Interface mutations in a minibinder against a bacterial DUF547 protein

A loop tryptophan, set between a proline and a lysine, marks the binding site on the target, a bacterial DUF547 domain-containing protein. Other aromatic residues and several charged ones lie nearby. All structures and outcomes here are computational predictions, and none comes from an assay.

Target: MSAMRWLVAVLALAATGAWAEVDHSHKAWDDLLKKHVKYVQNGNASRVDYAGFAKDRAAFKAVTDSYSKVTRAEFDAWTKPQQQAFLINAYNAFTIEKILTRYPNIKSIRDFGTVFGNPWKDKFFTLFGQPAYLDQVEHEILRKEGVYDEPRVHVAVVCASIGCPMLANDAFTAEKLDAQLEAGMRRFLSDRTRNRYSAATGKLELSKIFDWYGKDFEKGHRGYTSVKATAAKYADLLADKPEERAIVREQKADVAFLEYDWSLNDVK

Starting 73-residue binder: MSLREEVEEAADLFRRLARRLRESKYGFSMEVVFIVDAGQEALRGGGASPEERRRALLEAARELLEADERRRR

Here is the predicted structure of the unmutated complex.
């Protein structure tokens, strides 16, 4: 048996093995986020340079292709934090991909429509070898009872809208996941255009995120027992005056939900 | 039945289905949020004719019913 035949077999095995390698640092995605996401509202919100993503289309496609190549078997072998970081990054990348199918001729994700064009049920990307849709990732996988039990996902996955929790300018990673989710929660609650105690109404005026997904904050996961208790935990972010912070901390304010701004979160 | 009464009937159907999904085990998905937003805009009117509002409310209700049926499977 010649050394040449052994070398060919080794190279063939190495080539097939190289397909399975996923970069859990998500560096390529992180580079694009740092380049094209601009923080606003004192760092508590962001805008996306969609024109910039379109200009970097080859690098962006390489990211989405790398996420689409992940097999179910590979994914199932990862740690839970690695799984969550991947799903959040993939969701956000594919959301941008969907916007780019019409950019710059789009002013809102609502422009896709609710029937045949609903972006969350549209099978426009590949995941685990099959046509996939955004609600599959968020609703059916990330939110599945007993798997991750992580209500803060709702401030990490985005919907391309000004009303949406911010897209961060760094990729999620397993090592930083808990800190990144907590930072996202604190930034969202610090944005007074979306969440605040209002002395004028005497109410906790919160984003519709807490209305739509309030059930995830009621189950005791991560210590979240209700929307009011969630706000109480972060009372110092929702008001400036000590007496107002006390009202929120003591859960004495009724909740009202603010209008949601569906306008595209473009830098322009 | 008058057109006004038909719009109110469509609105009541939409509200019942949206409440049913909100109170379900998992609450809203983003697909459902998007449908609910469209139905709520039709409730506000926004300059649309009563006929246009009725059609939008019934369409939203149909989509909510289909989403609810998918979840039960």
């Amino acid at each position: 048996m010649s050394a040449m035949r052994w070398l060919v077999a080794v190279l063939a095995l190495a080539a097939t093995g190289a397909w399975a390698e996923v970069d859990h640092s998500h560096k390529a995605w992180d580079d694009l986020l740092k380049k094209h996401v601009k923080y606003v509202q004192n760092g508590n919100a962001s805008r996306v340079d969609y024109a910039g993503f379109a200009k970097d289309r080859a690098a962006f496609k390489a990211v989405t292709d790398s996420y689409s190549k992940v097999t179910r078997a590979e994914f199932d072998a990862w740690t839970k934090p690695q799984q969550q970081a991947f799903l959040i990054n993939a969701y956000n990348a594919f959301t941008i991909e969907k916007i780019l199918t019409r950019y710059p001729n789009i002013k809102s994700i609502r422009d896709f429509g609710t029937v045949f064009g609903n972006p969350w049920k549209d099978k426009f990307f590949t995941l685990f070898g099959q046509p996939a849709y955004l609600d599959q990732v968020e609703h059916e996988i990330l939110r599945k009872e007993g798997v991750y039990d992580e209500p803060r996902v709702h401030v990490a996955v985005v919907c391309a809208s000004i009303g949406c929790p911010m897209l961060a300018n760094d990729a999620f990673t397993a090592e930083k996941l808990d800190a990144q989710l907590e930072a996202g929660m604190r930034r969202f609650l610090s944005d007074r255009t979306r969440n605040r105690y209002s002395a004028a109404t005497g109410k906790l005026e919160l984003s519709k995120i807490f209305d739509w997904y309030g059930k995830d904050f009621e189950k005791g996961h991560r210590g979240y027992t209700s929307v009011k208790a969630t706000a109480a935990k972060y009372a110092d972010l929702l008001a400036d005056k000590p007496e107002e912070r006390a009202i929120v901390r003591e859960q004495k304010a009724d909740v009202a939900f603010l209008e949601y701004d569906w306008s595209l979160n473009d830098v322009k | 039945m008058s057109l006004r009464e038909e719009v109110e009937e469509a609105a009541d159907l939409f509200r019942r289905l949206a409440r049913r999904l909100r109170e379900s085990k998992y609450g809203f998905s983003m697909e459902v949020v998007f449908i609910v937003d469209a139905g709520q805009e039709a409730l506000r009117g926004g300059g649309a004719s009563p006929e246009e509002r009725r059609r939008a409310l019934l369409e939203a209700a149909r989509e909510l019913l289909e989403a609810d049926e998918r979840r039960r499977r």

That tryptophan is target W120, which initially contacts binder M30 and F34 in helix 2. Mutations always refer to the binder, and each variant is compared with the parent sequence, the best design up to that point.

The first variant combines E31->I and D37->S in helix 2. The predicted effect on affinity is strongly detrimental. E31 lies against target K121 and near D135, while D37 forms a salt bridge with target R110 and a hydrogen bond with W262. Isoleucine may suit such polar surroundings poorly, and serine cannot keep the salt bridge, but no reliable bound structure emerges to test either idea.

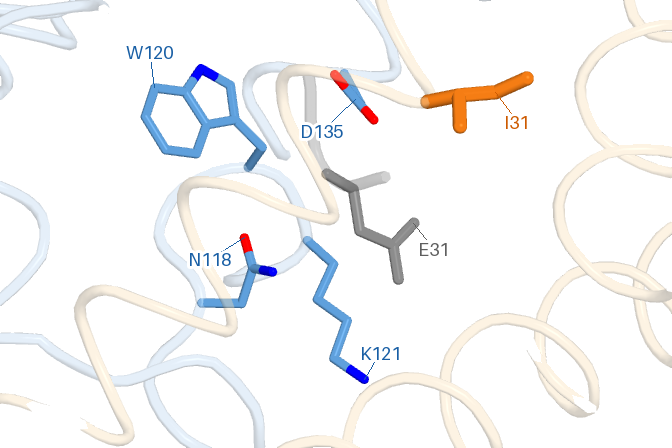
E31->I overlaid on the parent's pose near target W120, K121 and D135, with the old side chain gray, the new one orange and target residues blue. Throughout, dashed lines are the polar contacts of just the one model drawn; some don't hold up in repeat predictions, and the text doesn't count them.

For Y26->F with S29->V, in the loop before helix 2, the computed outcome is sharply negative for binding. Y26 rests on target H139 and E145, and S29 hydrogen-bonds to target D135. Both mutations remove a hydroxyl, plausibly costing S29 its bond, although the variant's placement is too uncertain to say.

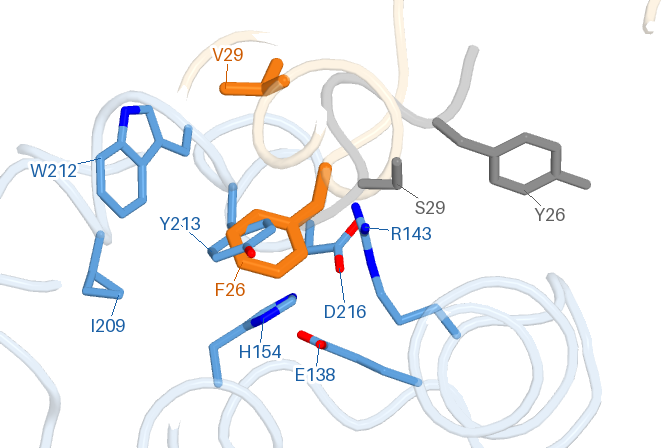
Y26->F and S29->V overlaid on the parent's pose near target E138, R143 and W212.

E31->Q with R71->W moves predicted binding upward. Glutamine removes a negative charge beside target D135, hydrogen-bonds to that residue and lies against W120. In helix 3, W71 settles on target H139 and E140, where arginine only grazed H139. Relieved repulsion and added packing may both contribute. Both mutations enter the parent sequence.

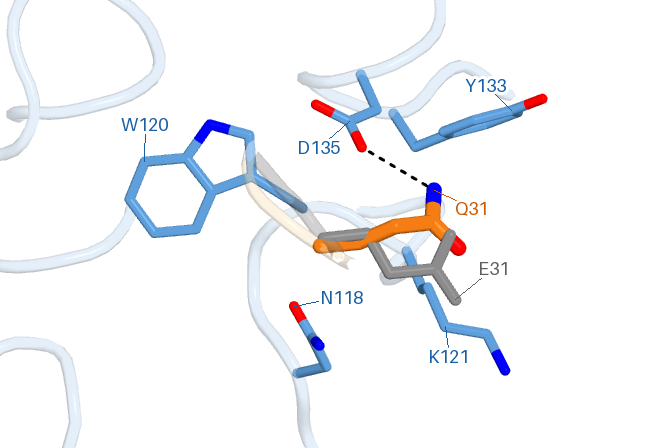
E31->Q with target N118, W120, K121 and D135.

From V33->G and D37->Y in helix 2, essentially no effect on affinity is expected. Glycine gives up valine's packing on target W212 and W262. Tyrosine replaces an aspartate that is only marginally in contact in this parent, reaching target K208, Y260 and W262 and hydrogen-bonding to E259. Gain and loss may cancel, and the parent sequence stands.

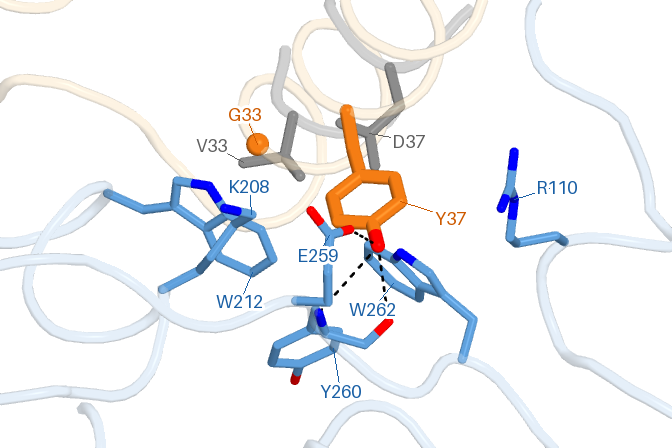
D37->Y and V33->G with target W212, E259, Y260 and W262.

E23->Y in helix 1 with S29->R in the loop computes as strongly negative for binding, with no dependable docking. E23 only brushes target K215, whereas S29 bonds to target D135 and touches H139. A small polar residue may fit best at 29, though neither replacement there is tested alone.

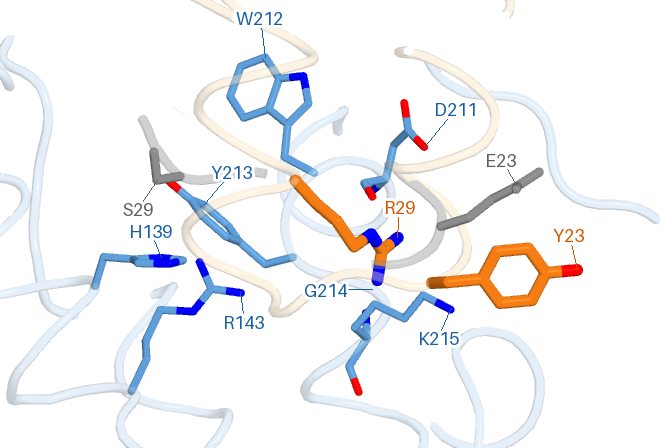
S29->R and E23->Y overlaid on the parent's pose near target H139, R143 and K215.

E59->M with R70->Y, both in helix 3, sends predicted binding downward. Methionine shifts contact from target F116 to V115. Tyrosine hydrogen-bonds to target Y133 and E140 but cannot reproduce arginine's salt bridge with E140, a possible source of the loss.

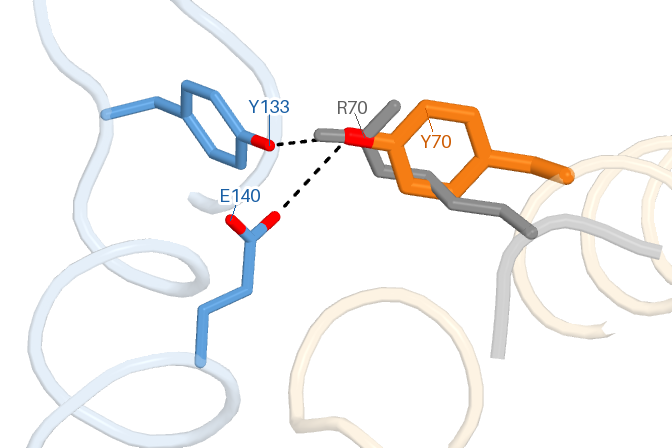
R70->Y with target Y133 and E140.

The modelled effect of F28->Q in the loop and E63->L in helix 3 is severely detrimental to affinity. F28 lies on target W212, with backbone hydrogen bonds to R143 and W212, and E63 pairs with target K121. An aromatic contact and a salt bridge are thus removed together, and the resulting complex is too uncertain to interpret.

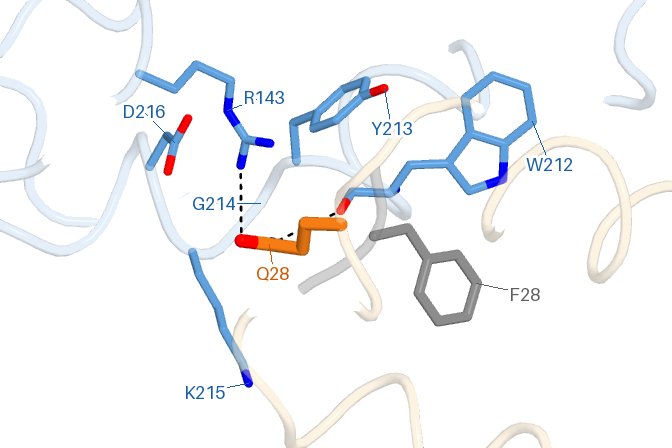
F28->Q with target R143, W212 and Y213.

For K25->R in the loop and W71->R in helix 3, the computed outcome is flat for binding. R25 keeps the salt bridge to target E145, though it sits near the like charge of K219. R71 still contacts target H139, now with a hydrogen bond. This hints that E31->Q matters more than R71->W in the earlier gain. Neither mutation is retained.

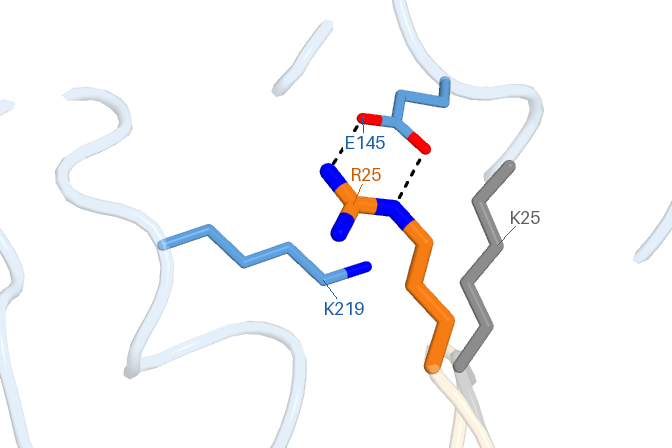
K25->R with target E145 and K219.

With Y26->G in the loop and R70->Q in helix 3, predicted binding falls. Glycine makes backbone hydrogen bonds to target H139 and R143 but has no ring to rest on them. Q70 loses touch with target Y133 and E140. Both replacements of R70 accompany a decline, consistent with a useful positive charge there.

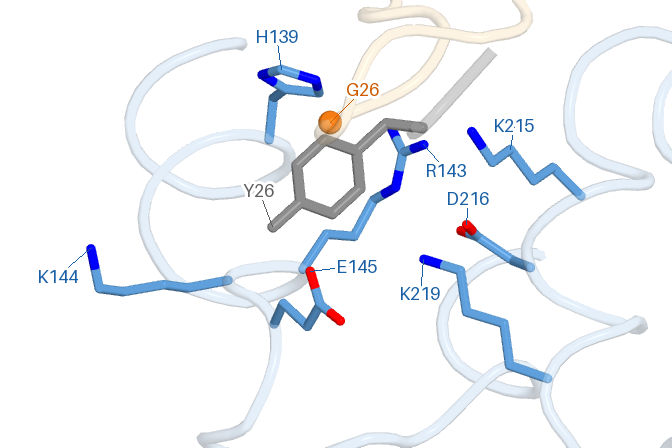
Y26->G with target H139, R143 and E145.

M30->F and F34->Y in helix 2 have a beneficial predicted effect on affinity. F30 keeps methionine's contacts with target W120, W212 and Y213, leaves W262 and adds C159 and I209. Y34 stays against target P119 and W120 and hydrogen-bonds to the backbone of G113. A rigid ring may fill the hydrophobic pocket better, while the added hydroxyl suits an exposed loop backbone. Both mutations join the parent sequence.

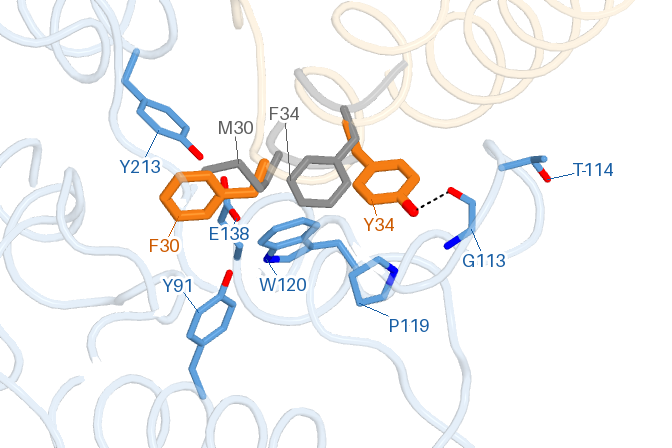
F34->Y and M30->F with target G113, P119, W120 and Y213.

Y34->L with E59->A gives a negative computed outcome for binding. Leucine touches target T114, N118 and W262 but loses P119, W120 and the G113 bond, while A59 no longer reaches target F116. The smaller side chain at 34 probably covers this loop less well, though A59 may share the cost.

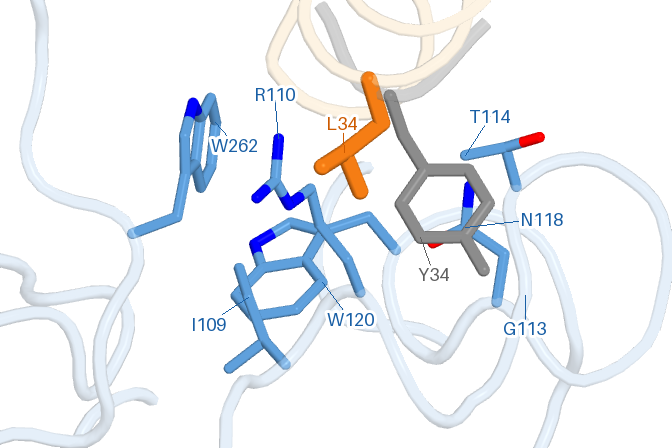
Y34->L with target G113, T114, N118 and W120.

F30->M, again with E59->A, also lowers predicted binding. Methionine retains target W120 and Y213 and regains W262, but gives up C159, I209 and W212. A59 only skims target V115. This fits a preference for phenylalanine at 30, yet every variant that replaces E59 declines, so the cause remains open.

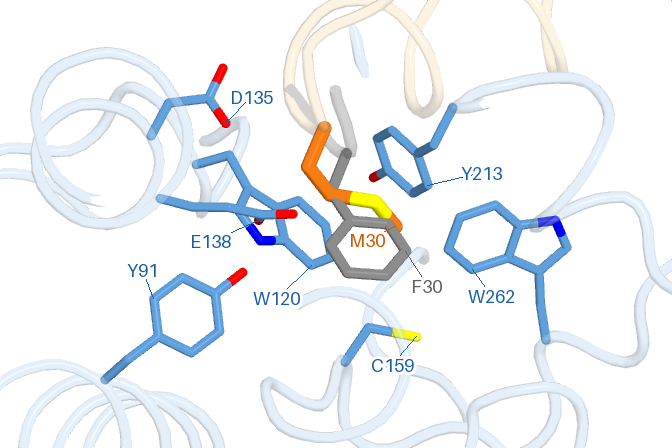
F30->M with target W120, C159, Y213 and W262.

V33->I in helix 2 with A56->T in helix 3 is expected to be detrimental to affinity. Isoleucine adds target Y213 to valine's contacts with W212 and W262, while binder F30 loses W212 and Y213. T56 scarcely meets target V115. The larger residue at 33 may disturb its neighbor.

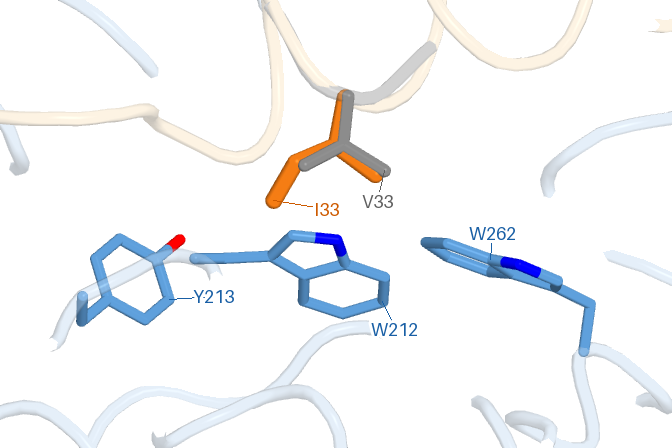
V33->I with target W212, Y213 and W262.

Pairing V33->I with A67->V in helix 3 instead leaves computed binding flat. I33 touches the same target tryptophans as valine, and neither residue at 67 makes lasting target contact. F30 again loses target W212, so that loss alone cannot explain the preceding decline. Isoleucine appears tolerable but offers no evident gain, and the parent sequence is kept.

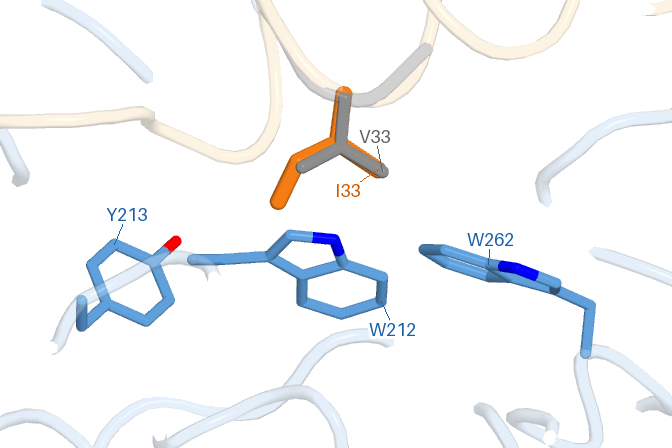
V33->I beside target W212, Y213 and W262.

The best design overall carries M30->F, E31->Q, F34->Y and R71->W. It is predicted to bind better than the starting sequence, with a confidently modelled interface.

Final binder: MSLREEVEEAADLFRRLARRLRESKYGFSFQVVYIVDAGQEALRGGGASPEERRRALLEAARELLEADERWRR

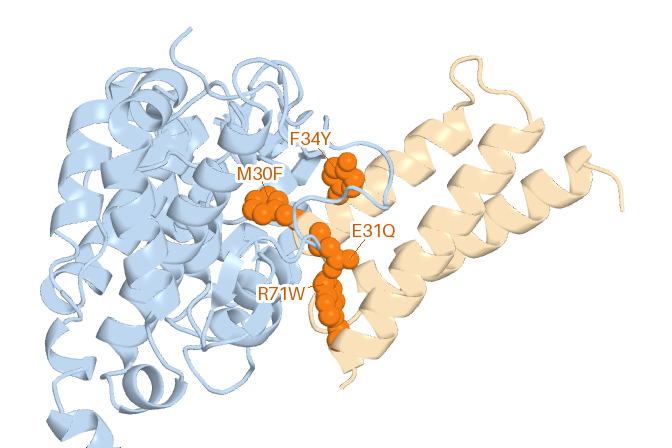
The final complex, with the target pale blue, the binder pale orange and side chains that differ from the start as orange spheres.

The predictions favor an aromatic core on the binder: F30 among target W120, I209, W212 and Y213, Y34 along the target loop from G113 to W120, and F28 on target W212, with valine sufficient at 33. Around that core they favor a neutral polar Q31 and a small hydrogen-bonding S29 beside target D135, Y26 on target H139, and a positive R70 near target D135 and E140. Positions 25 and 71 appear more permissive. Because mutations come in pairs, individual preferences remain inferences. The changes most worth avoiding are those found in the largest predicted losses, notably removing the ring at 28, placing valine or arginine at 29, and putting hydrophobic residues at 31 or 63 beside target K121. Replacing E59 also warrants caution.